The target is a DUF3783 domain-containing protein from Anaerococcus, or possibly one domain of it.

Target sequence: MALIILFNANDIEKEKLRILCEKENVKLKLIGMEAVDQKVGYLAEIEGYEKIESEGEHLDQYDFTFAFFKDFEQNDLFEFIDNMRAEGVVIEHKAGITPTNIKWTLRELLEENDQEHKTMQIVEEINGYLSKASKIKEKSGEENPQIAKSVKELNHYFQTAGEDFDINVAKEYRDKIKSLVESL

Starting minibinder: MLRIVNFRLDKKLEEKIISYLYALIVGDKEEKEKVLKEIKEILYEILKKINYKNKEEIKKLIDTDLELFIELFLENMKGDYVYYYTDEDR

The predicted pose of the binder on its target:
Amino acid sequence: MALIILFNANDIEKEKLRILCEKENVKLKLIGMEAVDQKVGYLAEIEGYEKIESEGEHLDQYDFTFAFFKDFEQNDLFEFIDNMRAEGVVIEHKAGITPTNIKWTLRELLEENDQEHKTMQIVEEINGYLSKASKIKEKSGEENPQIAKSVKELNHYFQTAGEDFDINVAKEYRDKIKSLVESL
Amino acid sequence: MLRIVNFRLDKKLEEKIISYLYALIVGDKEEKEKVLKEIKEILYEILKKINYKNKEEIKKLIDTDLELFIELFLENMKGDYVYYYTDEDR
Repeated sequence: MALIILFNANDIEKEKLRILCEKENVKLKLIGMEAVDQKVGYLAEIEGYEKIESEGEHLDQYDFTFAFFKDFEQNDLFEFIDNMRAEGVVIEHKAGITPTNIKWTLRELLEENDQEHKTMQIVEEINGYLSKASKIKEKSGEENPQIAKSVKELNHYFQTAGEDFDINVAKEYRDKIKSLVESL
Repeated sequence: MLRIVNFRLDKKLEEKIISYLYALIVGDKEEKEKVLKEIKEILYEILKKINYKNKEEIKKLIDTDLELFIELFLENMKGDYVYYYTDEDR
């Protein structure tokens, strides 16, 4: 039976997901900040993962809803997400269970996911502006030297940063290319 | 609707797409062809892990018109990710 674990949801998200999960025969499990030190495997009800005794309150705060998916067939998962969107529920932070992340704490999963999601949003914006720039160059036949220079530096950064990747540097590149493309 | 489940796709595919778009912007045909090969390799690794009904149609498009696939990918993959973490994400 497919399972959704819903973290930090507001009342509207909870109610709409409860209805949709009942309709689609999906189990819904609600969790909050009390669960962040638990292993994902424990929260996902996987054999061999025990509840960790609470060490008290954590000062960590997360300002997003997170949805964690277990035992969905891939096409069913995308259909379920489409149905959520049709009901006005948009949850941007989403992950599936894997043999890797069941070993993590929920805190580790939330922080890794949030960092990756923010990075992907910046990269998507960059690629949107680059796509627009490439189509403008295709139509005009003319290379814009300022755009070419900015894109060369941006590309080099993304290809070489590795562990030194800094999202603020990426945002600066996004802002620069955005400004150049919008001035055309 | 063309959808790709985002296995192991932290940002590797998107970064190679940056390189591809850079090659288009500066007109570097040799770099374009090099990067397209790298993108195809990443896409094949993704395809090994998906159980999507139209997987063969996706593979056929990648094999016959990779540039069209990339255009459609960029138009259709706007922030609707489900992240599947692997040991490589450590």

All structures and binding effects described here are computed predictions, not experimental observations.

Is complex formation with the target favoured or disfavoured by I18T together with T86N?

Prediction: Disfavoured, so the starting sequence remains the working design. Ile18, in the binder's first helix, rests against target Ile126, Leu130, Leu154, Asn155 and Phe158. The smaller, polar threonine keeps only Phe158 and adds a hydrogen bond to target Asn127. Binder loop position 86 is peripheral with either side chain. Reduced hydrophobic contact may contribute, but the paired substitutions cannot be judged separately.

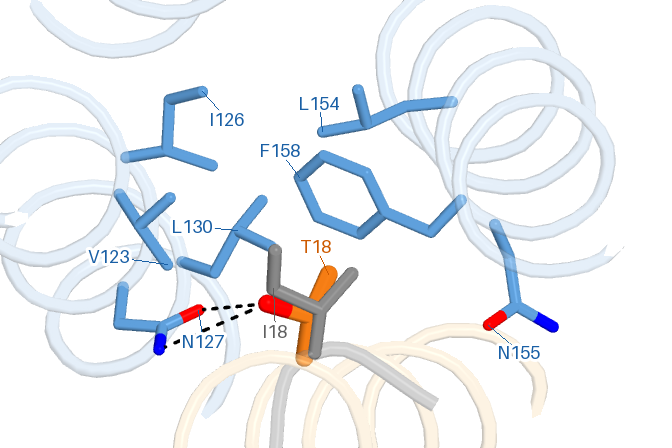
I18T near target Ile126, Asn127, Leu130, Leu154 and Phe158, with the old side chain in gray, the new one in orange and target residues in blue. The close-ups each come from a single predicted structure, whose polar contacts are dashed; some don't hold up in repeat predictions, and the text doesn't count them.

Does N51D confer improved recognition of the target?

Prediction: No; recognition is essentially unaffected, and the variant is set aside. Binder loop residue Asn51 forms a backbone hydrogen bond with target Gln74. Aspartate preserves it and adds another with target Asn75. Bonds made through the backbone probably depend little on which of these similarly sized side chains is present.

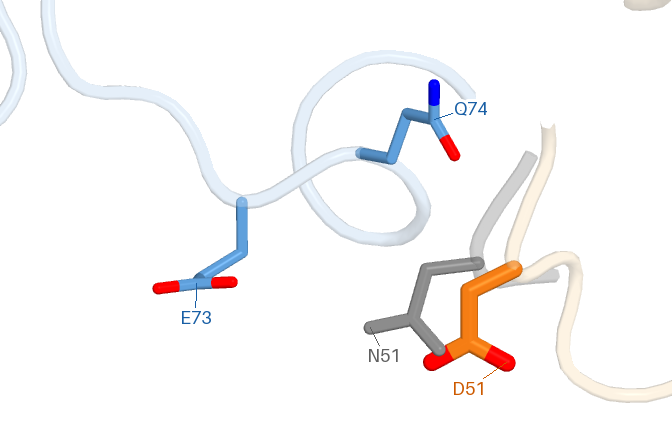
N51D beside target Glu73 and Gln74.

Should the combination of I50S and D89Y be avoided?

Prediction: Not necessarily; it is neutral, and the working design stays as it is. Both positions lie in binder loops. Ile50 leans on target Gln74, which serine only grazes, although binder Tyr52 gains a contact there. Asp89 brushes target Glu112, and tyrosine finds no lasting partner. An aromatic ring presumably offers little without a surface to cover.

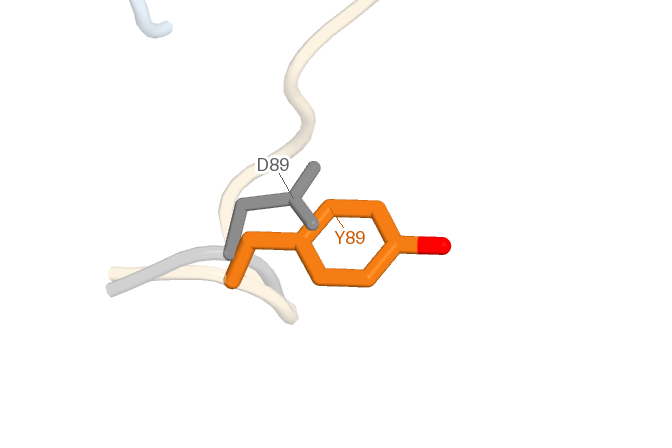
D89Y, with no target residue close enough to be drawn.

Do G27D and Y85K together favour or disfavour complex formation?

Prediction: Neither, and they are not retained. Position 27, just after the binder's first helix, only skims target Lys137 as glycine or aspartate. Tyr85, in the binder's C-terminal loop, lies against target Trp104, Leu109, Glu112 and Asn113 and hydrogen-bonds with Thr98 and Asn113. Lysine exchanges all this for a salt bridge to Glu112, with surprisingly little net effect.

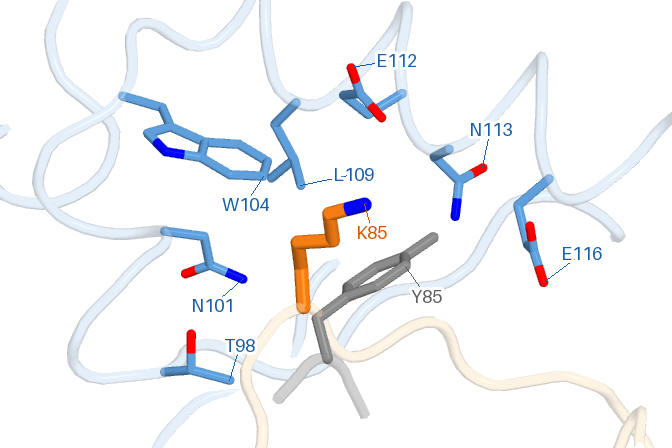
Y85K among target Thr98, Trp104, Leu109, Glu112 and Asn113.

Does Y84L improve recognition of the target?

Prediction: No; recognition is about the same, so Tyr84 stays. This binder loop residue covers target Gly96 and Thr98, and leucine covers the same pair. A sizeable nonpolar side chain appears sufficient, with no special need for the ring or hydroxyl.

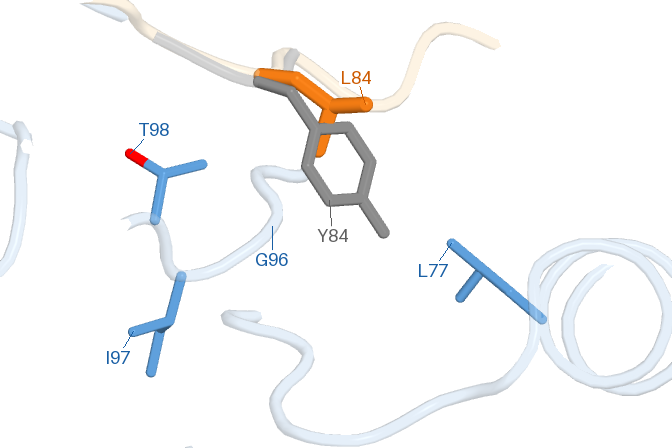
Y84L beside target Leu77, Gly96, Ile97 and Thr98.

Should V26A be avoided?

Prediction: Yes, binding drops sharply, and Val26 is kept. At the end of the binder's first helix, valine sits against target Ala148, whereas alanine makes only glancing contact with Ala148 and Lys137. Farther up the helix, binder Glu15 and Lys16 lose their hydrogen bonds with target Gln159. Valine's branched side chain may help seat the whole helix.

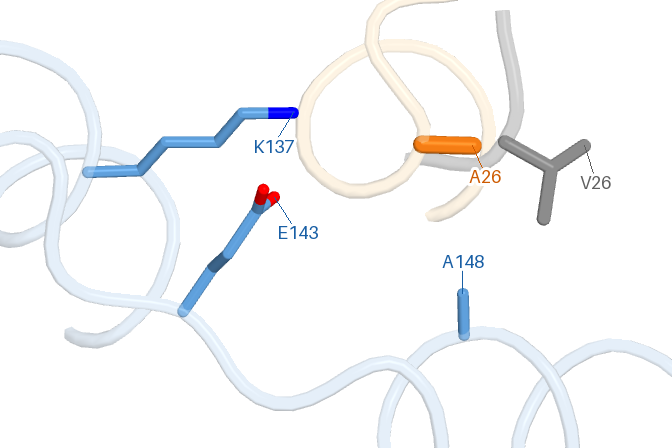
V26A near target Lys137, Glu143 and Ala148.

Is complex formation favoured or disfavoured by I50T with Y85K?

Prediction: Neither; the working design is unchanged. Threonine loosens the contact between binder position 50 and target Gln74. Lys85 loses the tyrosine's contacts and this time forms no salt bridge, merely brushing target Thr98. That bridge is therefore unlikely to be the reason lysine is tolerated, and Tyr85 may matter less than its extensive contacts suggest.

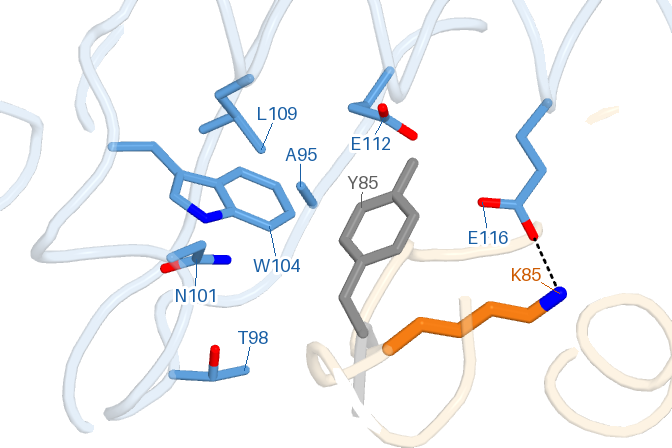
Y85K near target Thr98, Trp104, Leu109 and Glu112.

Does Y22R confer improved recognition of the target?

Prediction: No, recognition worsens greatly, and the variant is rejected. Tyr22, in the binder's first helix, spreads across target Val151, Lys152 and Asn155. Arginine keeps only a faint contact with Asn155, and hydrogen bonds from the helix to target Asn127 and Gln159 disappear. A flexible cation is probably a poor replacement for a flat ring here, especially beside the positive Lys152.

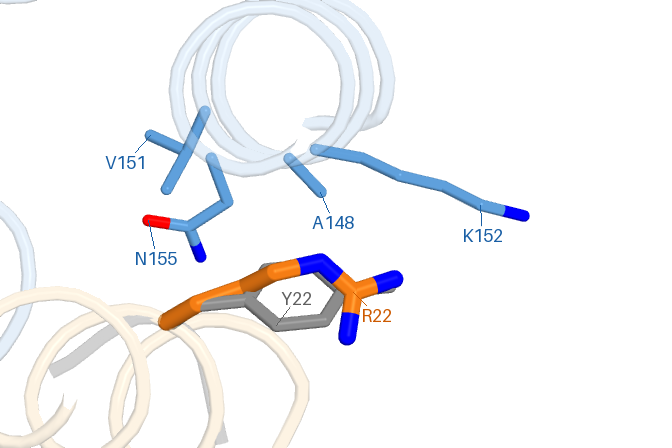
Y22R beside target Ala148, Val151, Lys152 and Asn155.

Should R3P combined with N51D be avoided?

Prediction: Not necessarily; the pair is neutral, though it is not adopted. Near the binder's N-terminus, Arg3 touches target Phe78 and forms a salt bridge with Asp82, while proline does neither. Binder Asp51 keeps its backbone bond with target Gln74. Since N51D alone is also neutral, the arginine's contacts appear dispensable.

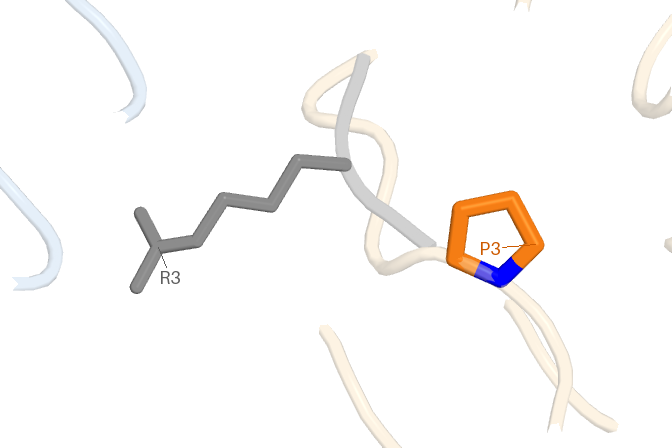
R3P, with the old binder laid onto the new pose and no target residue close enough to be drawn.

Is complex formation favoured or disfavoured by E14N together with S19A?

Prediction: Favoured, and this variant becomes the working design. Both positions are in the binder's first helix. Glu14 contacts target Met120 and Val123 and hydrogen-bonds with Asn127, but sits near the like charge of Glu124. Uncharged asparagine keeps the Val123 contact without that repulsion. Ala19 gives up serine's hydrogen bonds to target Asn155 and Gln159, yet is better suited to a helix. Charge relief or helix stabilisation could explain the gain, and neither substitution is tested alone.

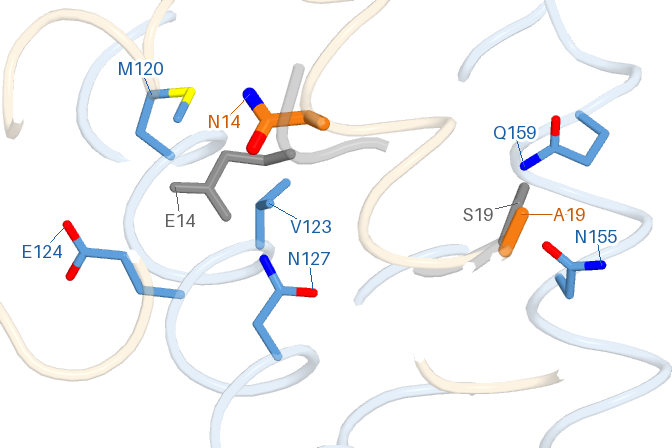
E14N and S19A near target Met120, Val123, Glu124, Asn127, Asn155 and Gln159.

Does D87E improve recognition of the target?

Prediction: No; recognition is unaffected, and Asp87 remains. This binder loop residue hydrogen-bonds with target Thr100 through both backbone and side chain. The longer glutamate keeps only the backbone bond, suggesting that the side-chain bond adds little.

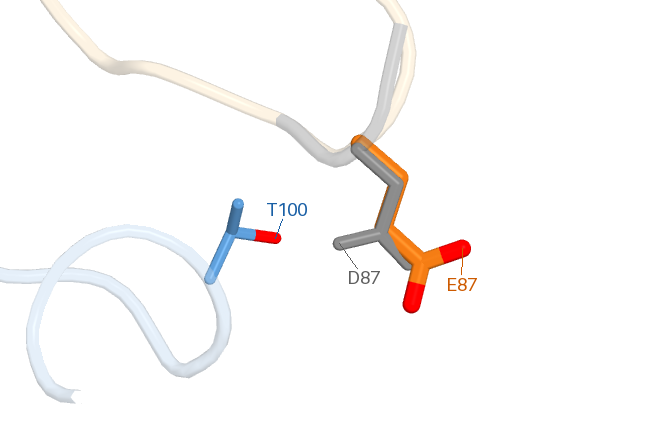
D87E beside target Thr100.

Should D80E be avoided?

Prediction: Not necessarily; it is neutral and leaves the working design as it is. Binder loop residue Asp80 forms a salt bridge with target Arg85, and so does glutamate. The site seems to accept a carboxylate at either length.

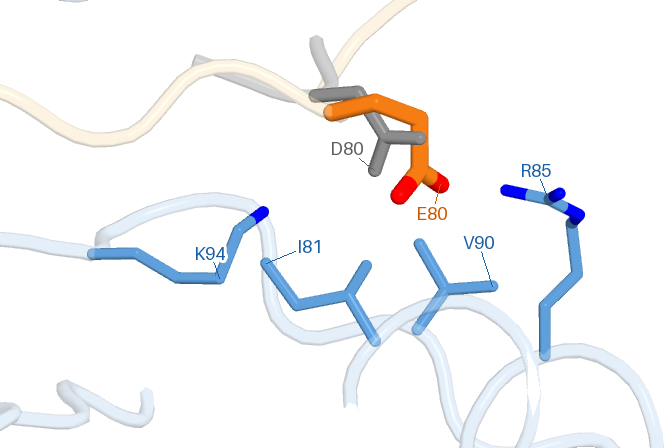
D80E near target Ile81, Arg85, Val90 and Lys94.

Does G27A favour or disfavour complex formation?

Prediction: It strongly disfavours it, so Gly27 is kept. Either binder residue makes only marginal contact with target Lys137, yet the binder shifts on the target. Binder Ile18 leaves target Leu130 and gains Met120, while binder Lys11 pairs with target Glu112 and Glu116. The local contacts do not explain this. Nor is a strict need for glycine convincing, since aspartate is tolerated here alongside Y85K.

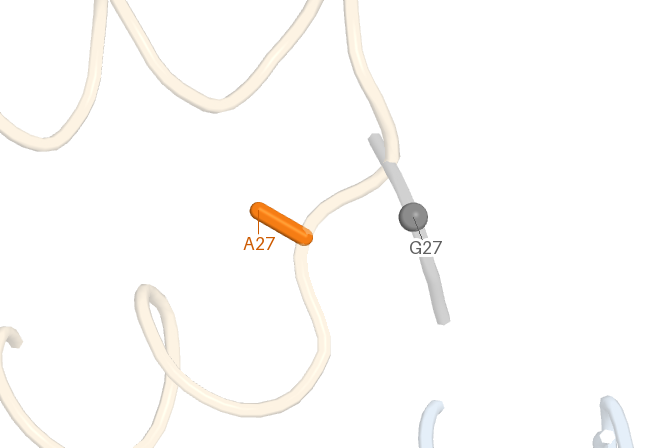
G27A, with the old binder laid onto the new pose and no target residue close enough to be drawn.

Do R3Q and L74K together confer improved recognition of the target?

Prediction: No; recognition is little changed, and neither is carried forward. Binder Gln3 still touches target Phe78 but loses arginine's hydrogen bond to that residue's backbone and its salt bridge to Asp82. In the binder's fourth helix, position 74 trades leucine's contact with target Asn127 for a hydrogen bond from lysine to Ser131. These polar surroundings may accommodate either kind of side chain.

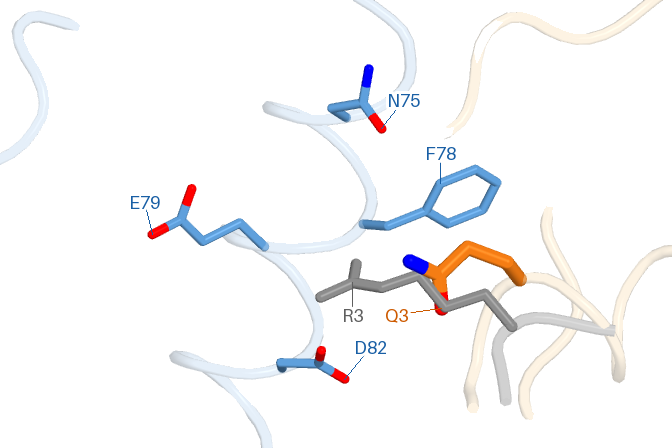
R3Q near target Asn75, Phe78, Glu79 and Asp82.

Should F7Y be avoided?

Prediction: No, it boosts binding, and the variant becomes the working design. Phe7, at the start of the binder's first helix, has by this stage no persistent target contact. Tyrosine settles against target Glu116 and Met120, while binder Asp10 and Lys11 gain contacts with target Met120 and Thr119, respectively. A ring with a polar tip plausibly suits this partly charged, partly hydrophobic surface, although no hydrogen bond from the hydroxyl is evident.

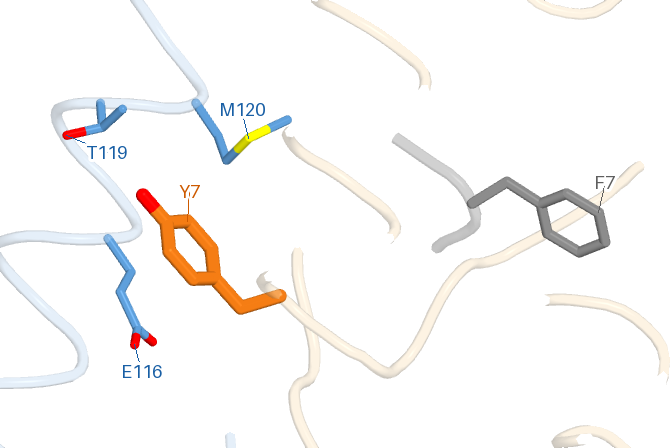
F7Y near target Glu116, Thr119 and Met120, with the old binder laid onto the new pose.

Is complex formation favoured or disfavoured by N51D with D87E?

Prediction: Neither, and the pair is set aside. Binder Asp51 keeps the backbone bonds with target Gln74 and Asn75, though it brings a like charge near Glu73. Binder Glu87 retains only the backbone bond with target Thr100. As with each substitution alone, preserving the backbone interactions seems to be enough.

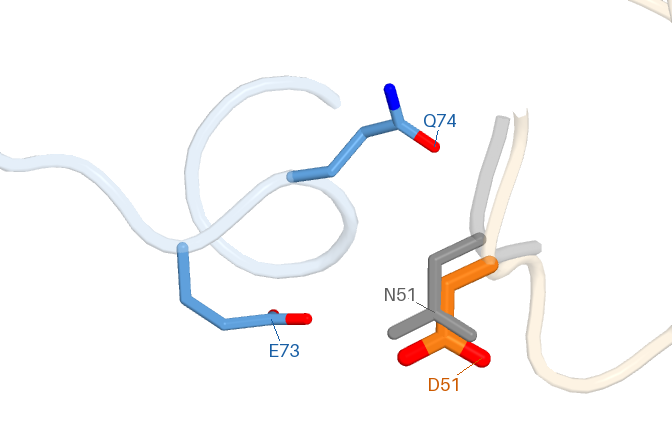
N51D beside target Glu73 and Gln74.

Does R90A confer improved recognition of the target?

Prediction: No; recognition is about the same, and Arg90 stays. The binder's last residue lies against target Trp104 and Glu112 and forms salt bridges with Glu112 and Glu116. Alanine loses all of these. At a chain end, the cost of immobilising and desolvating arginine may cancel much of what its contacts provide.

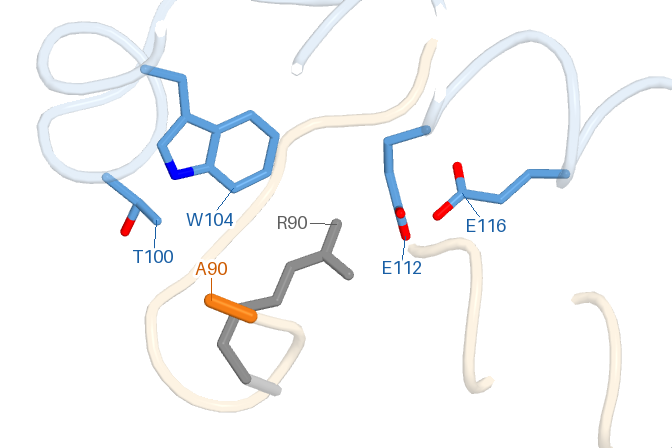
R90A near target Thr100, Trp104, Glu112 and Glu116.

Should I18T combined with I50V be avoided?

Prediction: Not necessarily; it is neutral, and the working design stands. Binder Thr18 loses contact with target Ile126, Leu130 and Asn155, but holds Leu154 and Phe158 and hydrogen-bonds with Asn127. Binder position 50 only grazes target Gln74 with either side chain. Threonine at 18 is thus tolerated in this setting, so the earlier decline with T86N cannot be read as an absolute need for isoleucine.

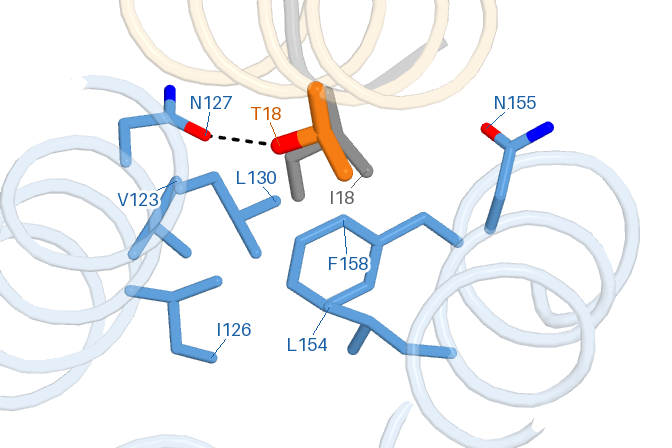
I18T among target Ile126, Asn127, Leu130, Leu154, Asn155 and Phe158.

The best design overall carries E14N, S19A and F7Y. It is predicted to bind far better than the starting design, and its interface is modelled with confidence.

Final sequence: MLRIVNYRLDKKLNEKIIAYLYALIVGDKEEKEKVLKEIKEILYEILKKINYKNKEEIKKLIDTDLELFIELFLENMKGDYVYYYTDEDR

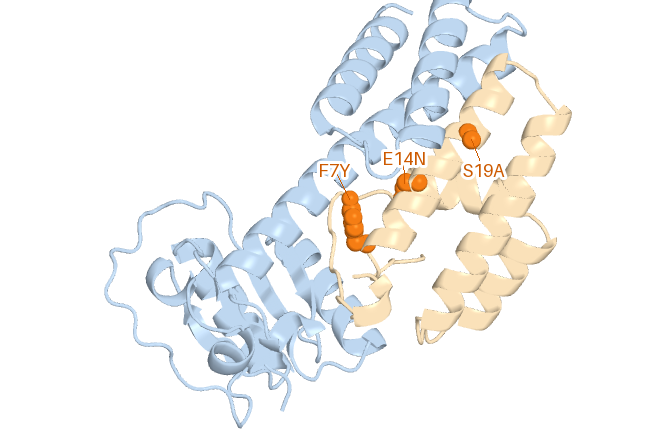
The final complex, with the target in pale blue, the binder in pale orange and the side chains that differ from the start as orange spheres.

Against this target, the predictions favour a well-seated first helix running from target Glu116 and Met120 toward Leu130, Val151 and Phe158. They favour tyrosine at binder position 7, against target Glu116 and Met120, and uncharged Asn14 paired with small Ala19. Binder Ile18, Leu21 and Ile25 supply nonpolar contact around target Leu130, although position 18 can accept threonine in one setting and the other two are untested. The clearest preferences are for the ring of Tyr22 over target Val151, Lys152 and Asn155, and for branched Val26, even though its contact with target Ala148 is not steady in the final model.

The binder's loops appear more forgiving. Binder Tyr83 pairs through its backbone with the target strand at Lys94 and Gly96, position 84 accepts tyrosine or leucine, and position 80 reaches target Arg85 with either acidic residue. Positions 3, 50, 51, 85, 87, 89 and 90 tolerate the substitutions tried, sometimes despite losing salt bridges or hydrogen bonds.

The predictions argue against arginine at binder position 22, alanine at 26 or 27, and the combination of I18T with T86N. More tentatively, they discourage an acidic side chain at position 14, close to target Glu124.